Our target is uL29, a protein of the large subunit of the bacterial ribosome.

Here is its sequence: MKVTELRNYTDDELKRLLEEKKRRLMELRFQHAMGQLRNTSLIEETKRDIARVKTILRERELGIRR

And here is the nanobody we start from: QVQLVESGGGLVQAGGSLRLSCAASGFTSNNYLLHWYRQAPGKEREWVAAIIAANGETHYADSVKGRFTISRDNAKNTVYLQMNSLKPEDTAVYYCNVLEAKSGGRFEEYWGQGTQVTVSS

The site is mostly helical, with a hydrophobic strip of Met26, Phe30 and Met34 bordered by charged residues such as Lys22, Glu27 and Arg29. We number sequentially along each chain, without an antibody scheme. Every structure, and every gain, loss or tie, is computed rather than measured. Each variant makes one edit to the parent, our best design so far.

## Leu33 to Phe

We begin in the binder's CDR1, where Leu33 rests against the target's Met26, Glu27 and Phe30. In the Phe variant, the predicted interaction is weakened. No reliable pose emerges, so we can only suspect that the rigid ring fits poorly. We keep Leu.

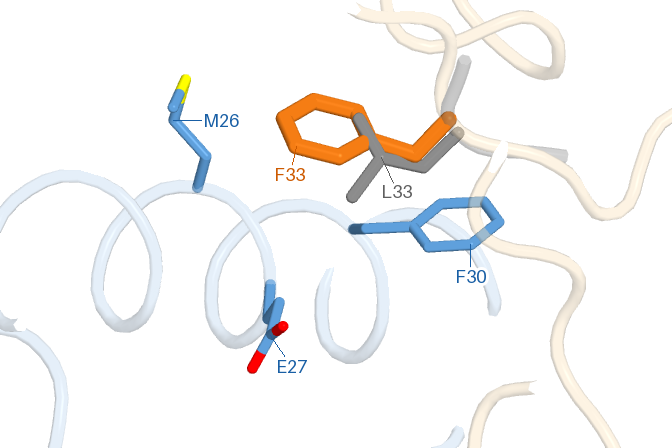
Leu33 to Phe, with the old side chain gray, the new one orange, and target Met26, Glu27 and Phe30 blue. These views use one predicted model apiece and draw its polar contacts as dashes; some don't hold up in repeat predictions, and the text doesn't count them.

## Glu57 to Gln

Glu57, in CDR2, lies against the target's Arg29 and forms a salt bridge with it. For the Gln variant, the computed strength of binding persists. The charge may be dispensable, though the pose is too uncertain to show why. A tie leaves the parent unchanged.

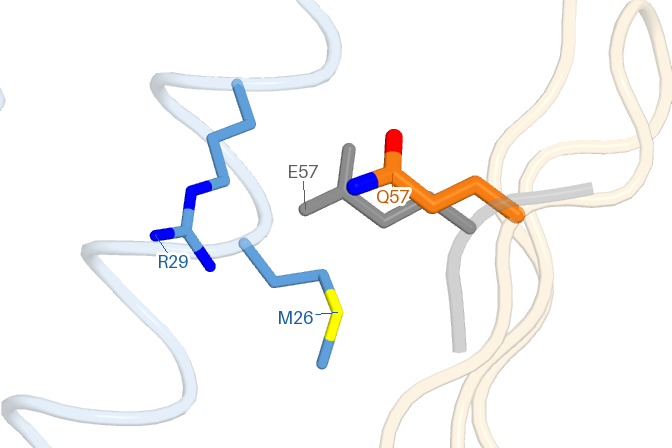
Glu57 to Gln, with target Met26 and Arg29.

## Phe107 to Leu

In CDR3, Phe107 touches the target's Phe30 and Gln31. Make it Leu, and the predicted call is no difference. Leu keeps Gln31, but both it and the binder's Leu99 lose Phe30. Apparently an aromatic ring is optional here.

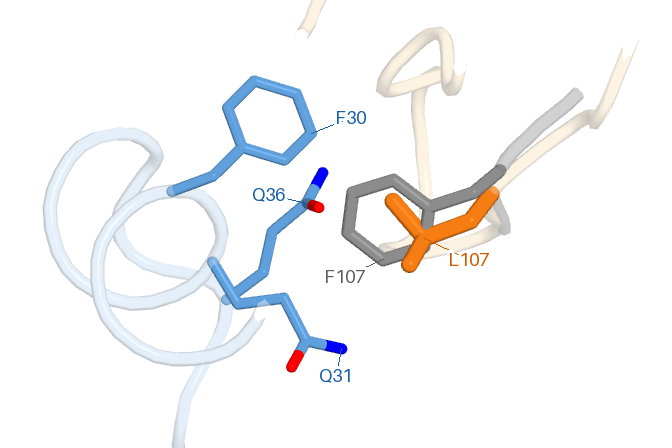
Phe107 to Leu, with target Phe30, Gln31 and Gln36.

## Asn31 to Ser

Asn31, in CDR1, leans on the target's Met34. For the Ser variant, modelled affinity stays level with the parent's. The shorter side chain only grazes Phe30 and Met34, and the binder's Asp62 is no longer near the like-charged target Glu19. These changes may be minor, or may cancel.

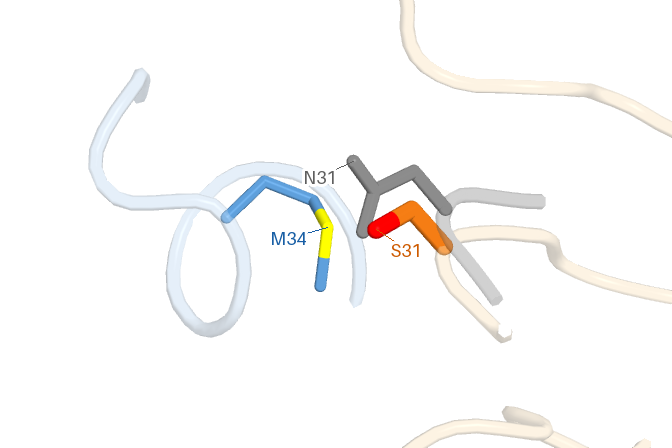
Asn31 to Ser, with target Met34.

## Leu33 to Asp

Now we put Asp in place of Leu33, against the target's Met26, Glu27 and Phe30. Per the model, this probably lowers affinity. The binder cannot be placed with confidence, but burying a carboxylate among hydrophobic groups, beside a glutamate, is plausibly costly.

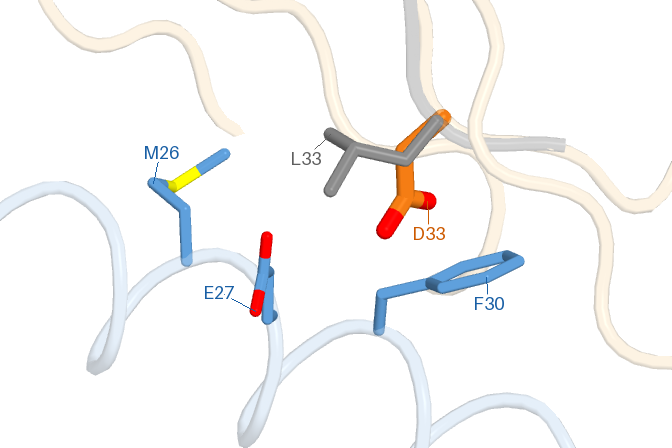
Leu33 to Asp, laid onto the parent's pose, with target Met26, Glu27 and Phe30.

## Leu33 to Met

What about Met for that same leucine, among those same neighbors? In silico, it should not alter affinity.

Met holds the target's Met26 and Phe30 but leaves Glu27, and the pose shifts. The binder's His35 and Trp47 reach target Met26, while its Ile52 trades Met26 for Ala33. Binder Asp62 loses both its salt bridge to target Lys22 and its proximity to Glu19. A flexible hydrophobic chain seems an adequate substitute, but Leu stays.

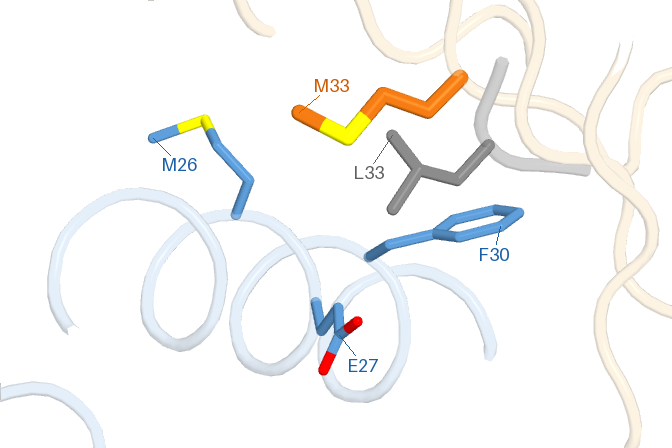
Leu33 to Met, with target Met26, Glu27 and Phe30.

## Gly105 to Arg

Gly105, in CDR3, just brushes the target's Gln36. In the Arg variant, the predicted interaction is preserved. Arg settles against Gln36 but also approaches the target's Arg38, so repulsion may offset the added contact.

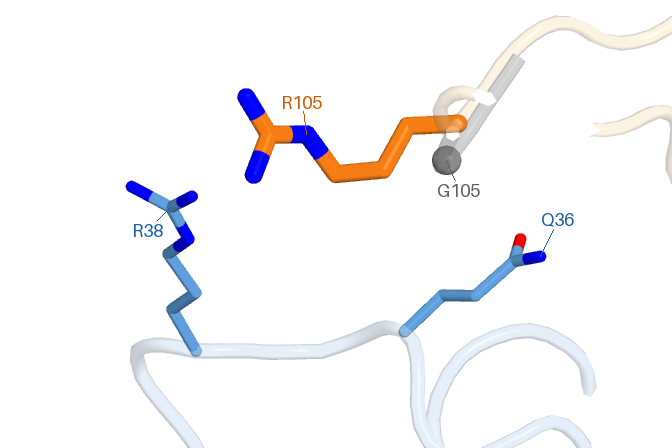
Gly105 to Arg, with target Gln36 and Arg38.

## Ile52 to Asp

Ile52, in CDR2, nestles among the target's Met26, Arg29 and Phe30. For the Asp variant, the computed strength of binding shrinks, and we get no dependable pose. You might expect Asp to pair with Arg29, but losing the hydrophobic contact probably matters more.

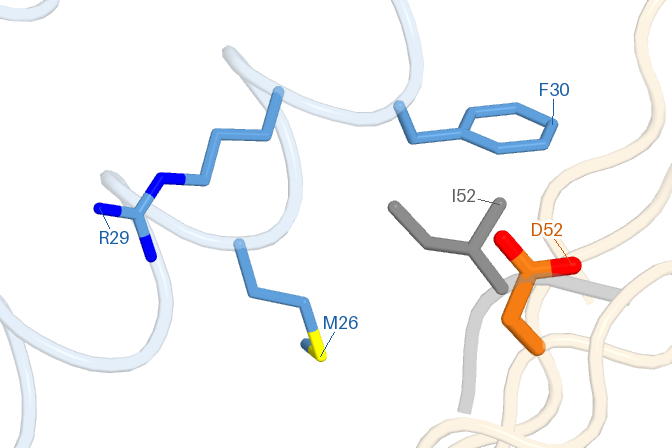
Ile52 to Asp, with target Met26, Arg29 and Phe30.

## Asn30 to Arg

The binder's Asn30, in CDR1, has no consistent contact with the target. With Arg here, the predicted call is no difference. Arg finds no lasting partner either, which likely explains the tie.

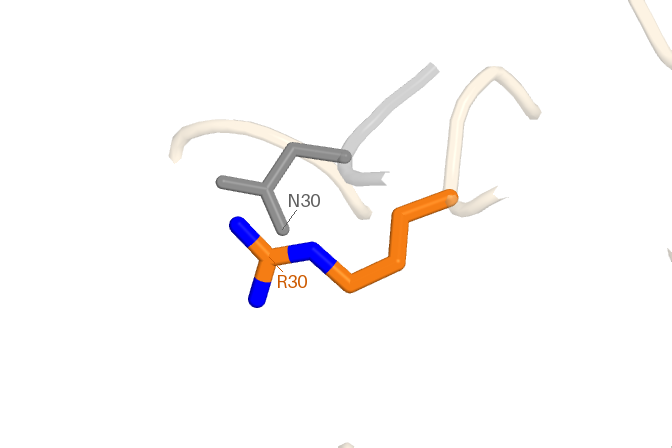
Asn30 to Arg, with no target residue close enough to draw.

## Lys102 to His

Lys102, in CDR3, skims the target's Gln36. For the His variant, expected affinity stays level with the parent's. His touches Gln36 just as lightly, suggesting a peripheral position. Elsewhere, the binder's Trp47 replaces its Ile52 against target Met26.

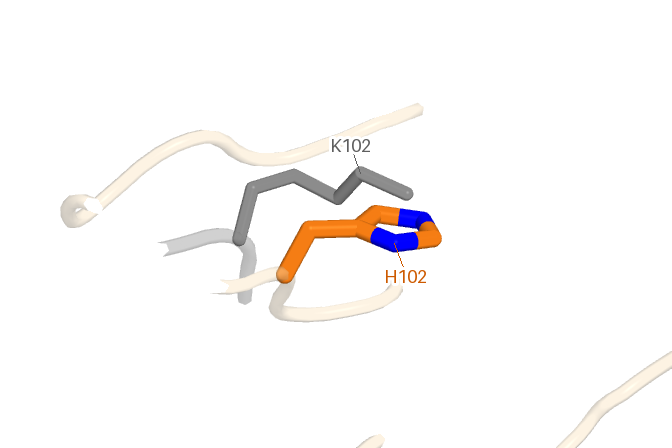
Lys102 to His, with no target residue near enough to show.

## Leu33 to Thr

We return to Leu33, on the target's Met26, Glu27 and Phe30, and try Thr. Per the model, this probably lowers affinity, and the pose is unresolved. Thr is shorter and more polar. Taken with Phe, Asp and Met, it suggests this position needs a hydrophobic chain with reach and some flexibility.

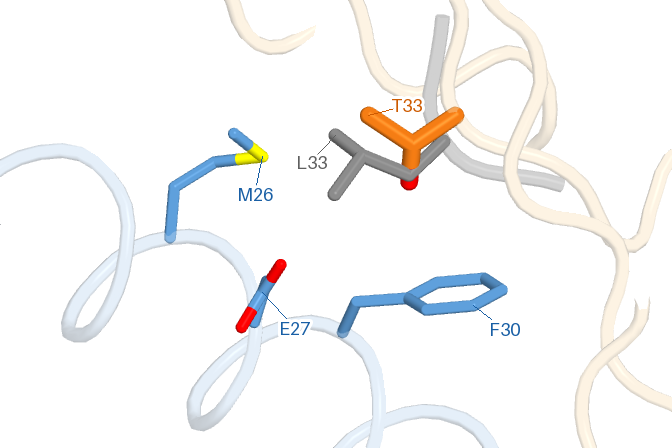
Leu33 to Thr, with target Met26, Glu27 and Phe30.

## Ile52 to Trp

Next, Trp replaces Ile52, which meets the target's Met26, Arg29 and Phe30. In silico, this should not alter affinity. The ring keeps Phe30 and picks up Ala33, giving up Met26 and Arg29. Unlike Asp, it seems to exchange one hydrophobic contact for a comparable one. Our parent is still the starting design.

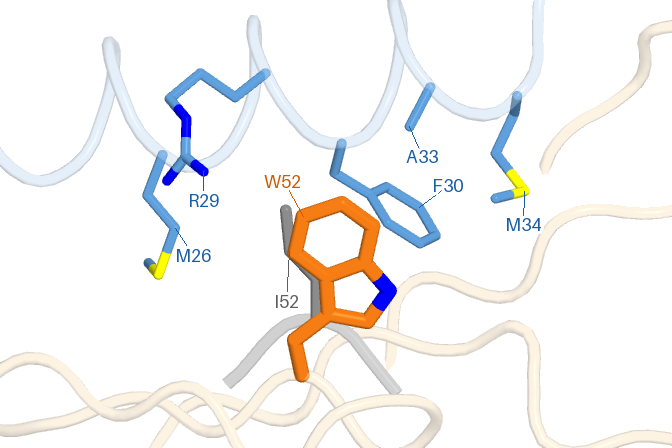
Ile52 to Trp, with target Met26, Arg29, Phe30, Ala33 and Met34.

## Thr58 to Ser

Thr58, in CDR2, makes no sustained contact with the target. In the Ser variant, the predicted interaction is strengthened. Ser, a methyl group smaller, has only a glancing touch with target Met26, which hardly explains the gain. This variant becomes the parent.

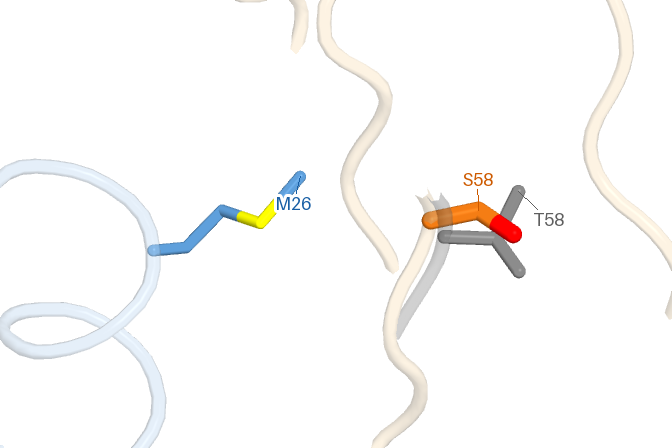
Thr58 to Ser, with target Met26.

## Leu99 to Val

In this parent, Leu99 of CDR3 sits against the target's Glu27 and Phe30. For the Val variant, the computed strength of binding grows. Val keeps Phe30 and withdraws from Glu27, perhaps preserving the useful contact without crowding a charged group. We carry Val99 forward with Ser58.

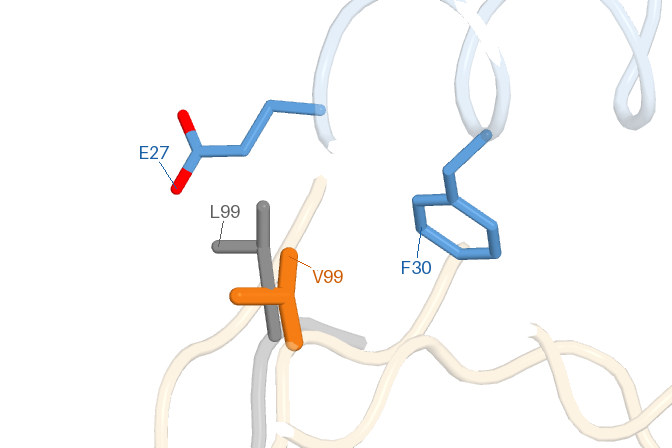
Leu99 to Val, with target Glu27 and Phe30.

## His59 to Glu

His59, in CDR2, touches the target's Met26 and hydrogen-bonds to Arg29. For the Glu variant, predicted affinity rises relative to the parent.

Glu retains Met26 and lies along the target's Lys22, forming a salt bridge. Meanwhile, the binder's Glu57 loses its bridge to Arg29, and its Lys65 comes near target Lys22 and Lys54. The new charge pair plausibly outweighs those costs. Glu59 joins the parent.

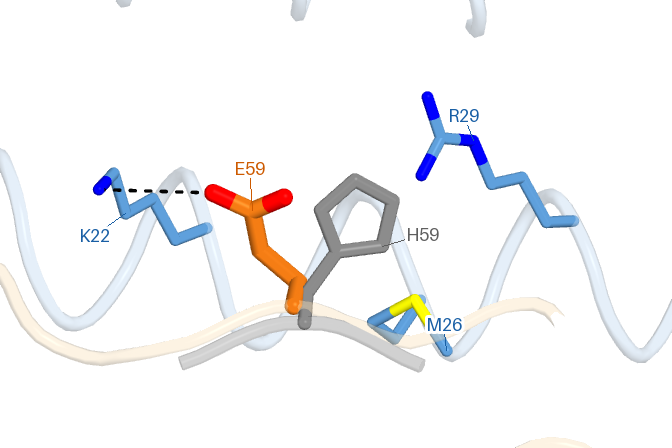
His59 to Glu, with target Lys22, Met26 and Arg29.

## Ala101 to Trp

Ala101, in CDR3, contacts the target's Met34. Per the model, Trp here probably does not alter affinity. It keeps Met34 and extends to Gln36, but contact with that polar loop residue seems to add little. We keep Ala.

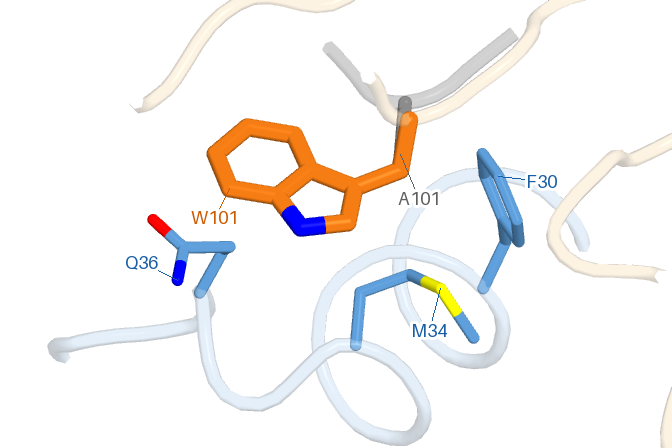
Ala101 to Trp, with target Phe30, Met34 and Gln36.

## What this target wants

Our best design combines Thr58 to Ser, Leu99 to Val and His59 to Glu. It is predicted to bind far better than the start, with a confidently modelled interface.

Here is its sequence: QVQLVESGGGLVQAGGSLRLSCAASGFTSNNYLLHWYRQAPGKEREWVAAIIAANGESEYADSVKGRFTISRDNAKNTVYLQMNSLKPEDTAVYYCNVVEAKSGGRFEEYWGQGTQVTVSS

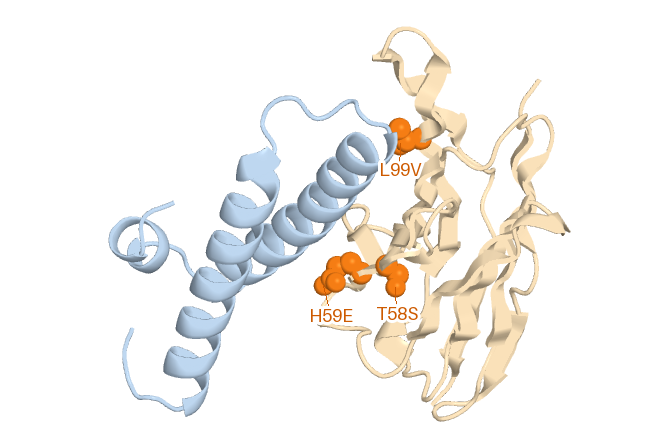
The whole final complex, target pale blue and binder pale orange, with side chains that differ from the start as orange spheres.

So what do the predictions favor? First, hydrophobic cover for the target's Met26 and Phe30. On the binder, that means Leu or Met at 33, Ile or Trp at 52, and the compact Val rather than Leu at 99.

Second, they favor partners for the charged border, notably Glu at 59 facing target Lys22. In the final model, binder Asp62 and the backbone of Tyr60 also engage that lysine, and binder His35 hydrogen-bonds to target Glu27, though no edit tests these. Ser is preferred at 58, for unclear reasons.

Extra bulk at binder positions 30, 101 and 105 brings no predicted benefit. And the predictions steer us away from Phe, Asp or Thr at 33, and from Asp at 52, where the binder meets the hydrophobic strip.